Shaping a minibinder for a DUF2867 protein

The target is a DUF2867 domain-containing protein from Paracoccaceae, or possibly one domain of it: MSNSRSAPFPPSYPAPPSYPQTARLLAPAAECSFLHLARTTVPVSLDALGSWNAVMAQPLPLMGLAFRLRDVISARFGVRKIGGFSTAPRHSAQAGEYLDFFLVEEITPTRLLLSERDRHLDVLTCVTATPCPEGTEIAITSSVKPHNTFGRLYMVPVGPAHKLIVRVMLARLRKTLLQSPPAPFTSGPNP

The starting design is a 65-residue minibinder: MPPMFYFFDVYFDFLGLGMTPEEFVELVEELLRENPEHLDGMEPDDEEPMTIDEFLEILREIIIQ

Predicted complex (target, then binder):
């Protein structure tokens, strides 16, 4: 960081025109070392937090493999277990709270801004939920700004992997919700 | 998205032990051949399940470049 307060508030930069109108970036698009959009449509009404919870309720891709690798590494190379990891869906959240590893920078019905910042890189995950005729368009816009050489090297394999994993999770969510459709709105209190 | 970071956190810690990217892919291949179910839920784009060979090819492209 160049000064003590260069970015005390969450950055709120507009995304390119092809992105959802409400999407926000960590920095101007040209300055992000990594910028990615994935989206899908689901046949349910969800707000942004609900969309995040629905995505994260799925079995996380590669997590079983990562745990197995960790166990094999510990056994073969005599190293300690490297970090535990646990995710649980949240039913509510407010700005300034943590959701899993992420700081909630902003939350509205249509937008959830999640950040993770450390000495190597800053990450902003923007979840948008936009009503549409089929239900809800869920979009995940990811932007990253590295701070040092390690952060840049980290993103070399992580960037492409992120694109793949997010696409898989959104596609799988859509498939799951199409196969188990929600109860349709029926005549309830509507005329 | 936290899951992608944890897998690669394990990878980078492994490199810190002196392992090469190629050795990591070999370990991943060994584990997937023993327990293919670890790829459950990793579907390419559409409806076809991702095979071990397809995943390993993608992983090599990502980390061995």

The site is largely helical and hydrophobic, taking in target residues 60 to 77 and 154 to 175, with several arginines among them. Every structure and effect below comes from a computer model's assessment of the interface, not from measurement. Substituted residues always belong to the binder, and the residues they touch belong to the target.

Problem. Gly41 makes a backbone hydrogen bond to Arg172, and Ile63 grazes Pro157. What happens with glutamate in place of Gly41 and valine in place of Ile63?

Solution. The pair is predicted to be neutral, so the starting design remains the running best. Glu41 keeps that bond and adds one to the backbone of Leu62, while Val63 has no steady contact. Losses at binder Met1 may offset the gain.

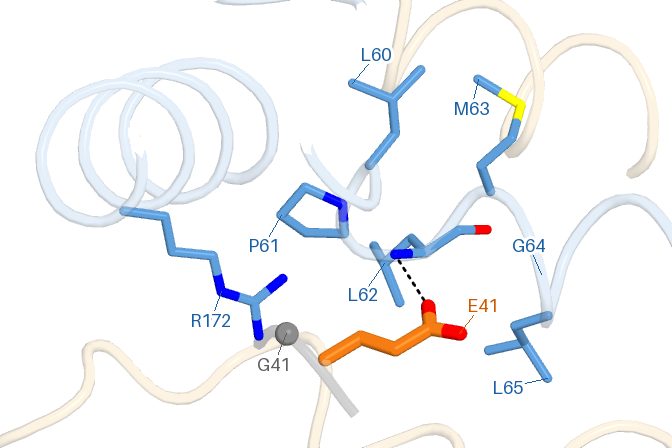
Glutamate in place of Gly41 near target Leu62 and Arg172, with the old side chain gray, the new one orange and target residues blue. Here and below, any dashes link polar atoms that lie close in one sampled model; some don't hold up in repeat predictions, and the text doesn't count them.

Problem. Met1 lies against Trp52, Ile140, His162, Val166 and Met169, and Pro3 against Met56, Leu60 and Met63. What about phenylalanine in place of Met1 and histidine in place of Pro3?

Solution. The modelled interface improves, and both substitutions enter the running best. Phe1 meets Trp52 and His162, while His3 only brushes Leu60, Met63 and Phe101. Aromatic neighbours may suit the new phenyl ring, but neither substitution can be credited alone.

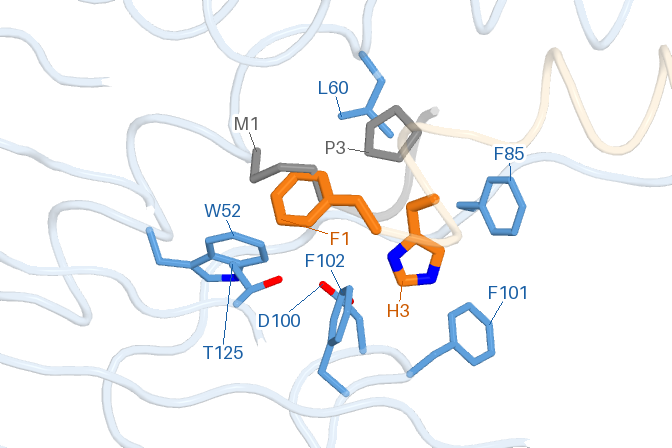
Phenylalanine in place of Met1 and histidine in place of Pro3, near target Trp52, Leu60 and Phe101.

Problem. Phe12 rests on Tyr154 and Pro157, and Leu32 on Leu65. How does the binder fare with isoleucine in place of Phe12 and phenylalanine in place of Leu32?

Solution. It is predicted to bind far worse and cannot be placed reliably, so both are dropped. Isoleucine may lack the flat face that suits tyrosine and proline, or the new ring may crowd Leu65.

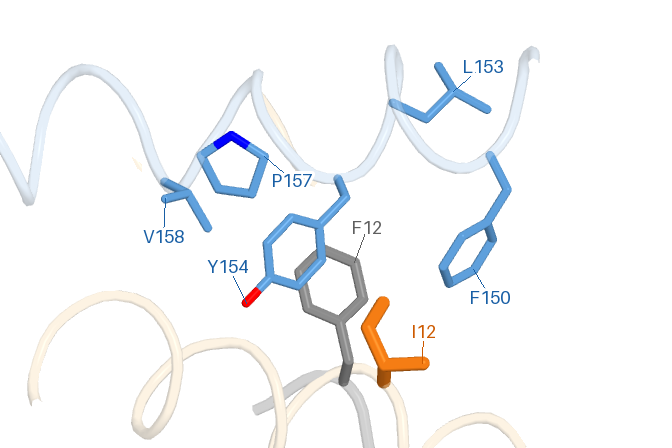
Isoleucine in place of Phe12, beside target Tyr154 and Pro157.

Problem. Pro2 touches Phe102, and Glu43 forms a salt bridge with Lys175. What follows from lysine in place of Pro2 and aspartate in place of Glu43?

Solution. The changes are predicted to be harmless, but are not kept. Lys2 skims Phe101, and the shorter Asp43 gives up the bridge and skims Val168. Neither original contact seems essential.

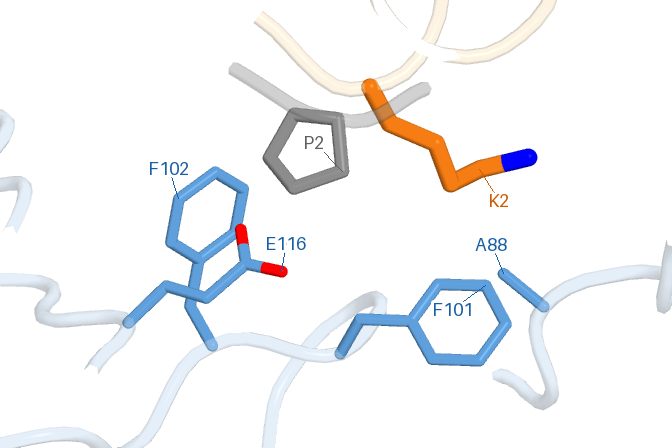
Lysine in place of Pro2, near target Phe101 and Phe102.

Problem. Phe8 sits against Pro157, Val158 and Ala161, and Asp45 pairs with Arg167. What do tyrosine in place of Phe8 and asparagine in place of Asp45 do?

Solution. They are predicted to weaken binding greatly, leaving the pose uncertain, and are discarded. A hydroxyl could be costly in that nonpolar patch, and asparagine also lacks the charge for a salt bridge.

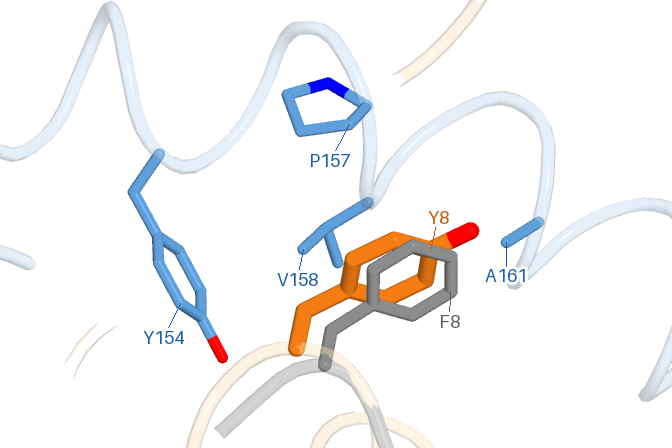
Tyrosine in place of Phe8, among target Pro157, Val158 and Ala161.

Problem. Phe12 contacts Tyr154 and Pro157, while Phe55 contacts Leu62. What comes of tyrosine in place of Phe12 and tryptophan in place of Phe55?

Solution. The modelled interface deteriorates, and both phenylalanines stay. Tyr12 keeps Tyr154 but loses Pro157, and Trp55 still meets Leu62. The lost packing may matter, though tryptophan's bulk could too.

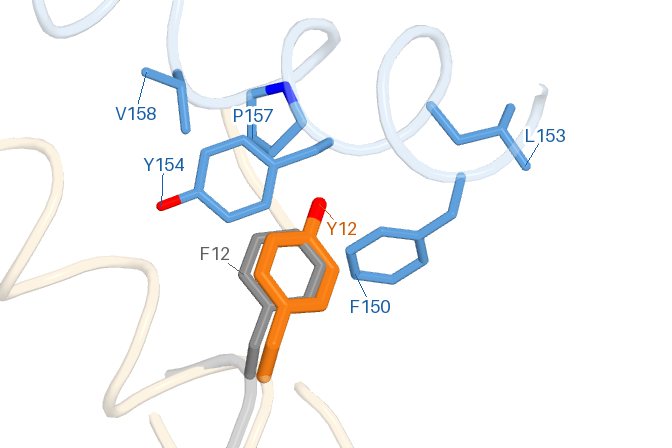
Tyrosine in place of Phe12, next to target Tyr154 and Pro157.

Problem. Pro44 lightly touches Val168, as Ile58 does Leu164. What is the effect of histidine in place of Pro44 and leucine in place of Ile58?

Solution. Predicted binding is about the same, and the running best stands. His44 finds no lasting partner, and Leu58 still grazes Leu164. These marginal contacts probably had little to lose.

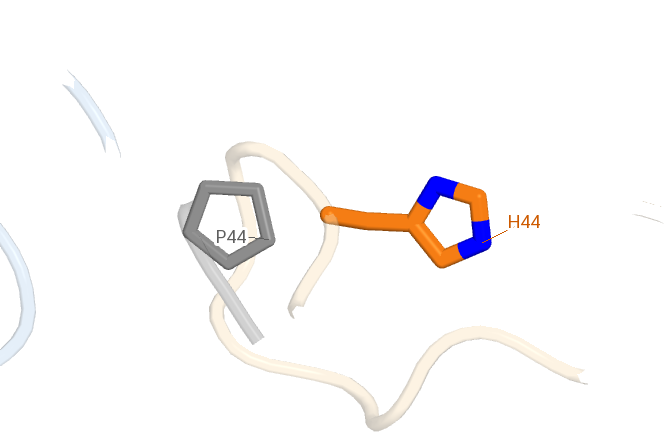
Histidine in place of Pro44, with the old binder overlaid on the new pose and no target residue near enough to draw.

Problem. His3 brushes Leu60, Met63 and Phe101, and His38 lies on Gly64 and Leu65. How do methionine in place of His3 and phenylalanine in place of His38 compare?

Solution. They are predicted to be deleterious and are left behind. Met3 nestles against Met56, Leu60, Phe85 and Phe102, and Phe38 adds Arg68 to the old contacts. This richer packing does not explain the result.

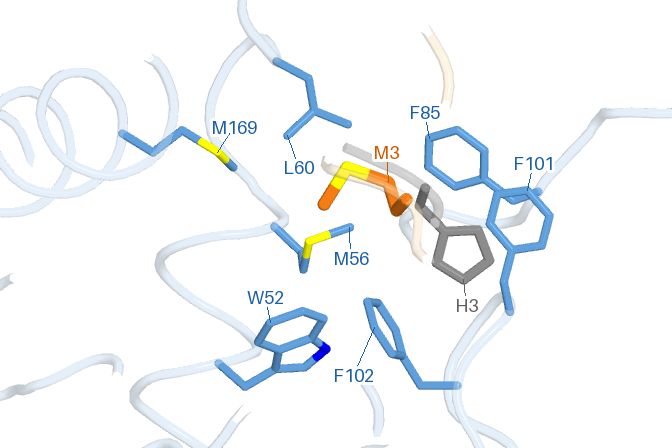
Methionine in place of His3, among target Met56, Leu60, Phe85 and Phe102.

Problem. Tyr6 fits against Met63, Ala66, Phe67 and Phe85, and Asp9 hydrogen-bonds to Tyr154. What happens with tryptophan in place of Tyr6 and serine in place of Asp9?

Solution. The design is predicted to bind much worse, with no dependable pose, so neither is retained. Tryptophan may overfill the space, or serine may be too short to reach Tyr154.

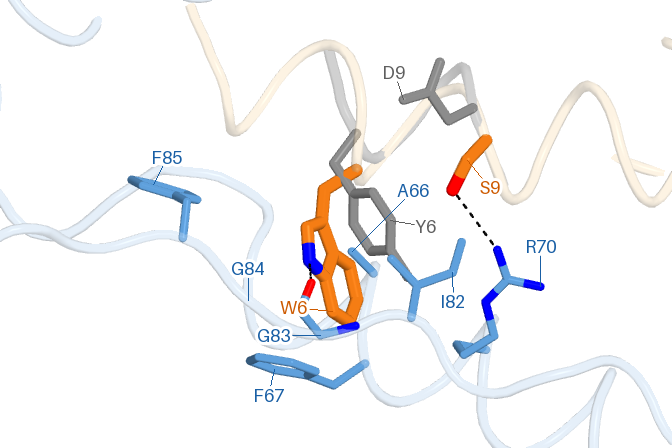
Tryptophan in place of Tyr6 and serine in place of Asp9, with target Ala66, Phe67, Arg70 and Phe85.

Problem. Phe8 covers Pro157, Val158 and Ala161, and Pro44 grazes Val168. What about tyrosine in place of Phe8, now with glycine in place of Pro44?

Solution. The pair is predicted to be very harmful and is set aside, its placement unresolved. Tyr8 has now fared badly with different partners, which points toward its hydroxyl, although glycine could also loosen the binder's loop.

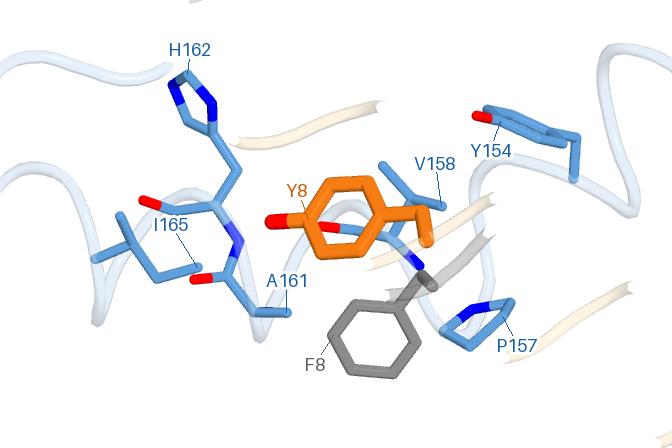
Tyrosine in place of Phe8, with target Pro157, Val158, Ala161 and His162.

Problem. Leu31 touches Arg68, Leu69 and Val72, and Glu43 pairs with Lys175. What do valine in place of Leu31 and tyrosine in place of Glu43 bring?

Solution. They are predicted to strengthen binding and join the running best. Val31 keeps Arg68 and Leu69, while Tyr43 skims Val168, Ala171, Arg172 and Lys175. Binder Glu30 gains a salt bridge to Arg76, and binder Phe14 reaches Phe77. The smaller valine may let its helix settle differently, though the tyrosine could contribute too.

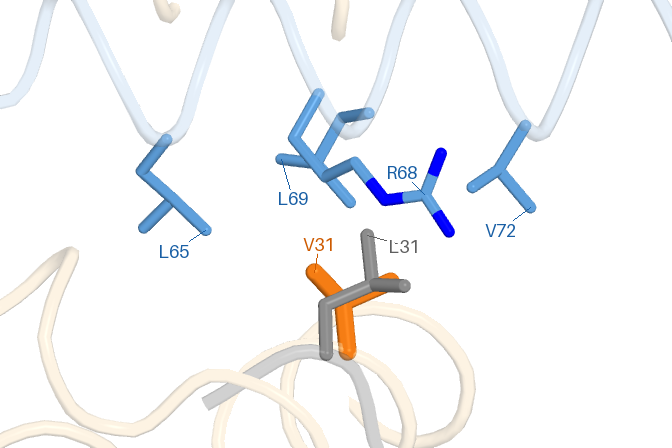
Valine in place of Leu31, near target Arg68, Leu69 and Val72.

Problem. His38 meets Gly64, Leu65 and Arg68, and Phe55 meets Leu62 and Leu65. How do threonine in place of His38 and methionine in place of Phe55 fare?

Solution. The modelled interface deteriorates sharply, with no trustworthy arrangement, and the running best is unchanged. Both substitutions remove a ring beside Leu65, possibly leaving it poorly covered.

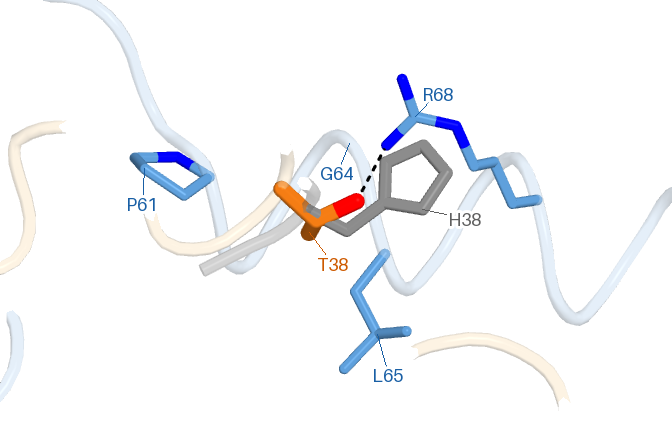
Threonine in place of His38, by target Gly64, Leu65 and Arg68.

Problem. Phe5 rests on Tyr154 and Val158, and Pro44 now sits against Val168. What follows from leucine in place of Phe5 and valine in place of Pro44?

Solution. This design is predicted to bind better and becomes the running best. Leu5 only brushes the old partners, Val44 lies against Arg167, and binder Tyr43 settles onto Ala171. Removing proline's constraint may help the loop fit, but Leu5's share is unknown.

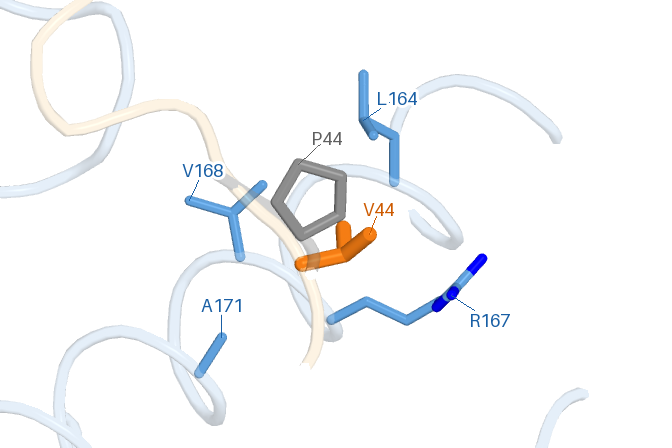
Valine in place of Pro44, near target Arg167 and Val168.

Problem. Phe1 now sits among Phe34, Val123, Val144, Met155, Val158 and His162, with a backbone hydrogen bond to Glu116, and Val44 touches Arg167. What about methionine in place of Phe1 and proline in place of Val44?

Solution. These reversions are predicted to weaken binding and are not adopted. Met1 leaves the pocket for Tyr154, its backbone bonding to Glu116 and Asp118, and Pro44 meets Leu164. Either the vacated pocket or the stiffer loop could be responsible.

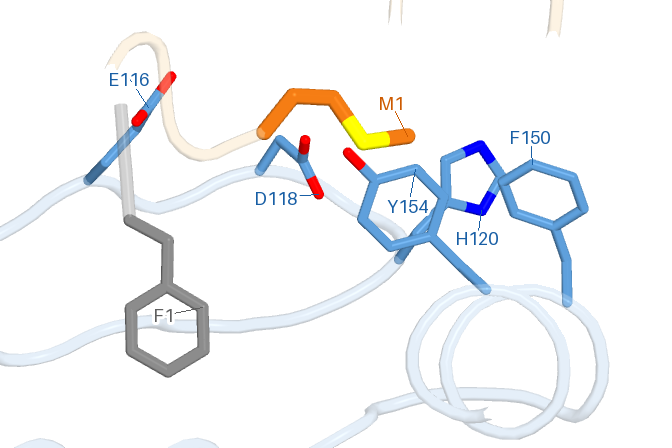
Methionine in place of Phe1 near target Glu116, Asp118 and Tyr154, with the old binder overlaid on the new pose.

Problem. Phe1 occupies that same pocket, and Leu5 brushes Tyr154 and Val158. What if methionine in place of Phe1 comes with tyrosine in place of Leu5?

Solution. The combination is predicted to be neutral, so the running best holds. Met1 again moves to Tyr154, while Tyr5 lies against Val158 and His162 and hydrogen-bonds to the latter. Its ring may make up for the missing Phe1.

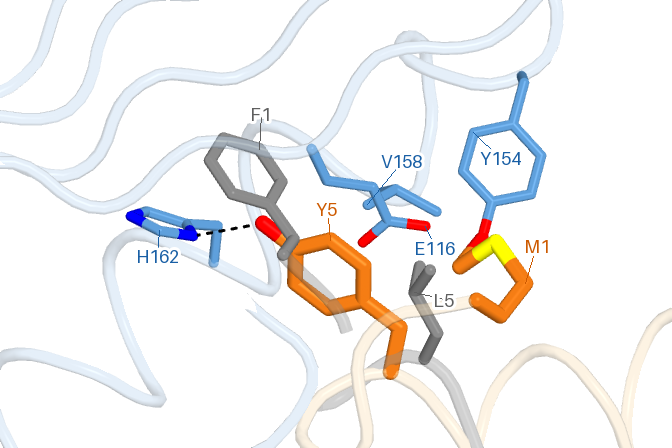
Methionine in place of Phe1 and tyrosine in place of Leu5 near target Tyr154, Val158 and His162, with the old binder overlaid on the new pose.

Problem. Phe24 and Leu27 both contact Leu69, and Leu27 also reaches Ile73. What comes of proline in place of Phe24 and valine in place of Leu27?

Solution. The pair is predicted to be strongly deleterious, gives no convincing pose and is dropped. Both side chains shrink, and proline may also distort the binder's helix.

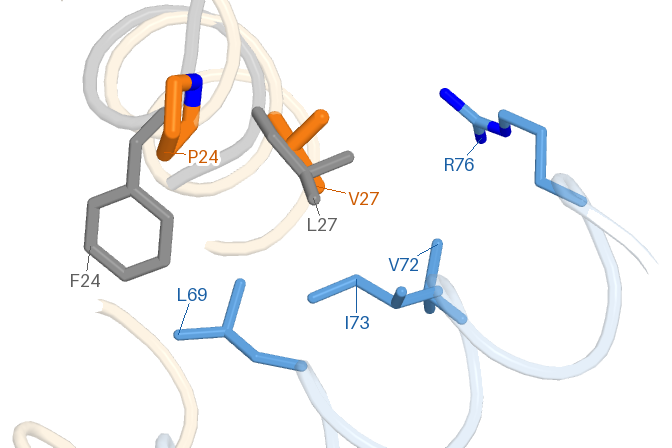
Proline in place of Phe24 and valine in place of Leu27 near target Leu69 and Ile73, with the variant overlaid on the earlier pose.

Problem. Phe8 lies on Pro157, Val158 and Ala161, and Tyr43 on Ala171, Arg172 and Lys175. What happens with leucine in place of Phe8 and methionine in place of Tyr43?

Solution. Predicted binding is far weaker and the docking uncertain, so both rings stay. Leucine adds no hydroxyl, so position 8 may need phenylalanine's shape as well as its nonpolar character. Losing Tyr43 could also account for the drop.

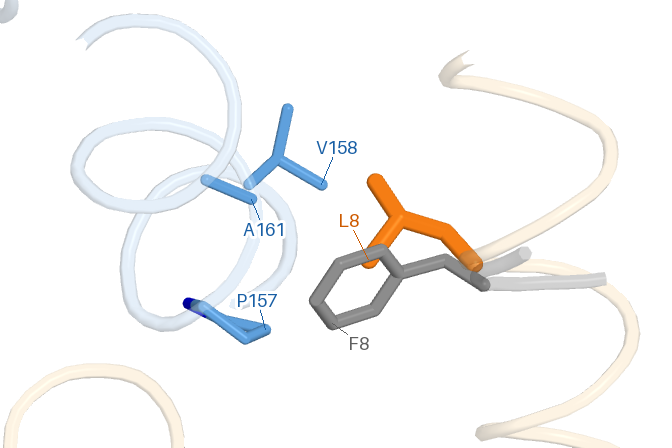
Leucine in place of Phe8, facing target Pro157, Val158 and Ala161.

Problem. Glu30 forms a salt bridge with Arg76, and Tyr43 spans Ala171, Arg172 and Lys175. What do glutamine in place of Glu30 and tryptophan in place of Tyr43 do?

Solution. The modelled interface deteriorates greatly, and neither is kept. Neutral Gln30 only grazes Arg76, Trp43 retains just Arg172, and binder Asp46 loses its bridge to Arg174. These losses apparently outweigh gains that include a bridge from binder Asp13 to Arg70.

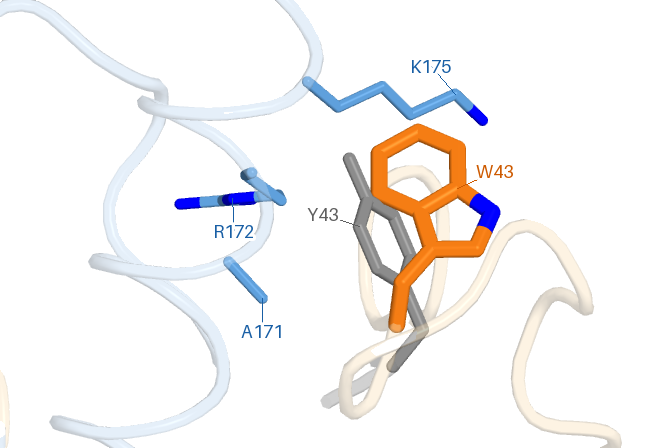
Tryptophan in place of Tyr43, near target Ala171, Arg172 and Lys175.

The overall best design carries Phe1, His3, Leu5, Val31, Tyr43 and Val44. It has a confidently modelled interface and is predicted to bind far better than the start: FPHMLYFFDVYFDFLGLGMTPEEFVELVEEVLRENPEHLDGMYVDDEEPMTIDEFLEILREIIIQ

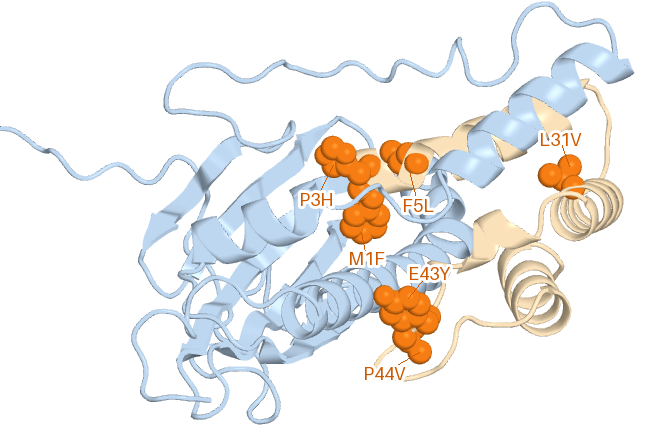
The final complex, with the target pale blue, the binder pale orange and side chains that differ from the start as orange spheres.

The predictions favor an aromatic first helix on the binder: Phe8 against target Pro157, Val158 and Ala161, Phe12 against Tyr154, and Tyr6 against Ala66 and Phe67, hydrogen-bonded to Arg70. Just ahead of it, Phe1 fills a largely hydrophobic pocket, though methionine is tolerated alongside Tyr5. Binder Phe7, Phe24, Leu27, Val31, His38 and Phe55 cover the target's nonpolar run from Leu62 to Ile73.

Around that core, the models favor binder Tyr43 and Val44 along target residues 167 to 175, and acidic side chains at binder positions 30, 45 and 46 facing Arg76, Arg167 and Arg174. They argue against replacing Phe8, resizing the rings at 6, 12 and 55, putting proline at 24, or neutralizing Glu30 or Asp45. Since every substitution came with a partner, these remain inferences about individual positions.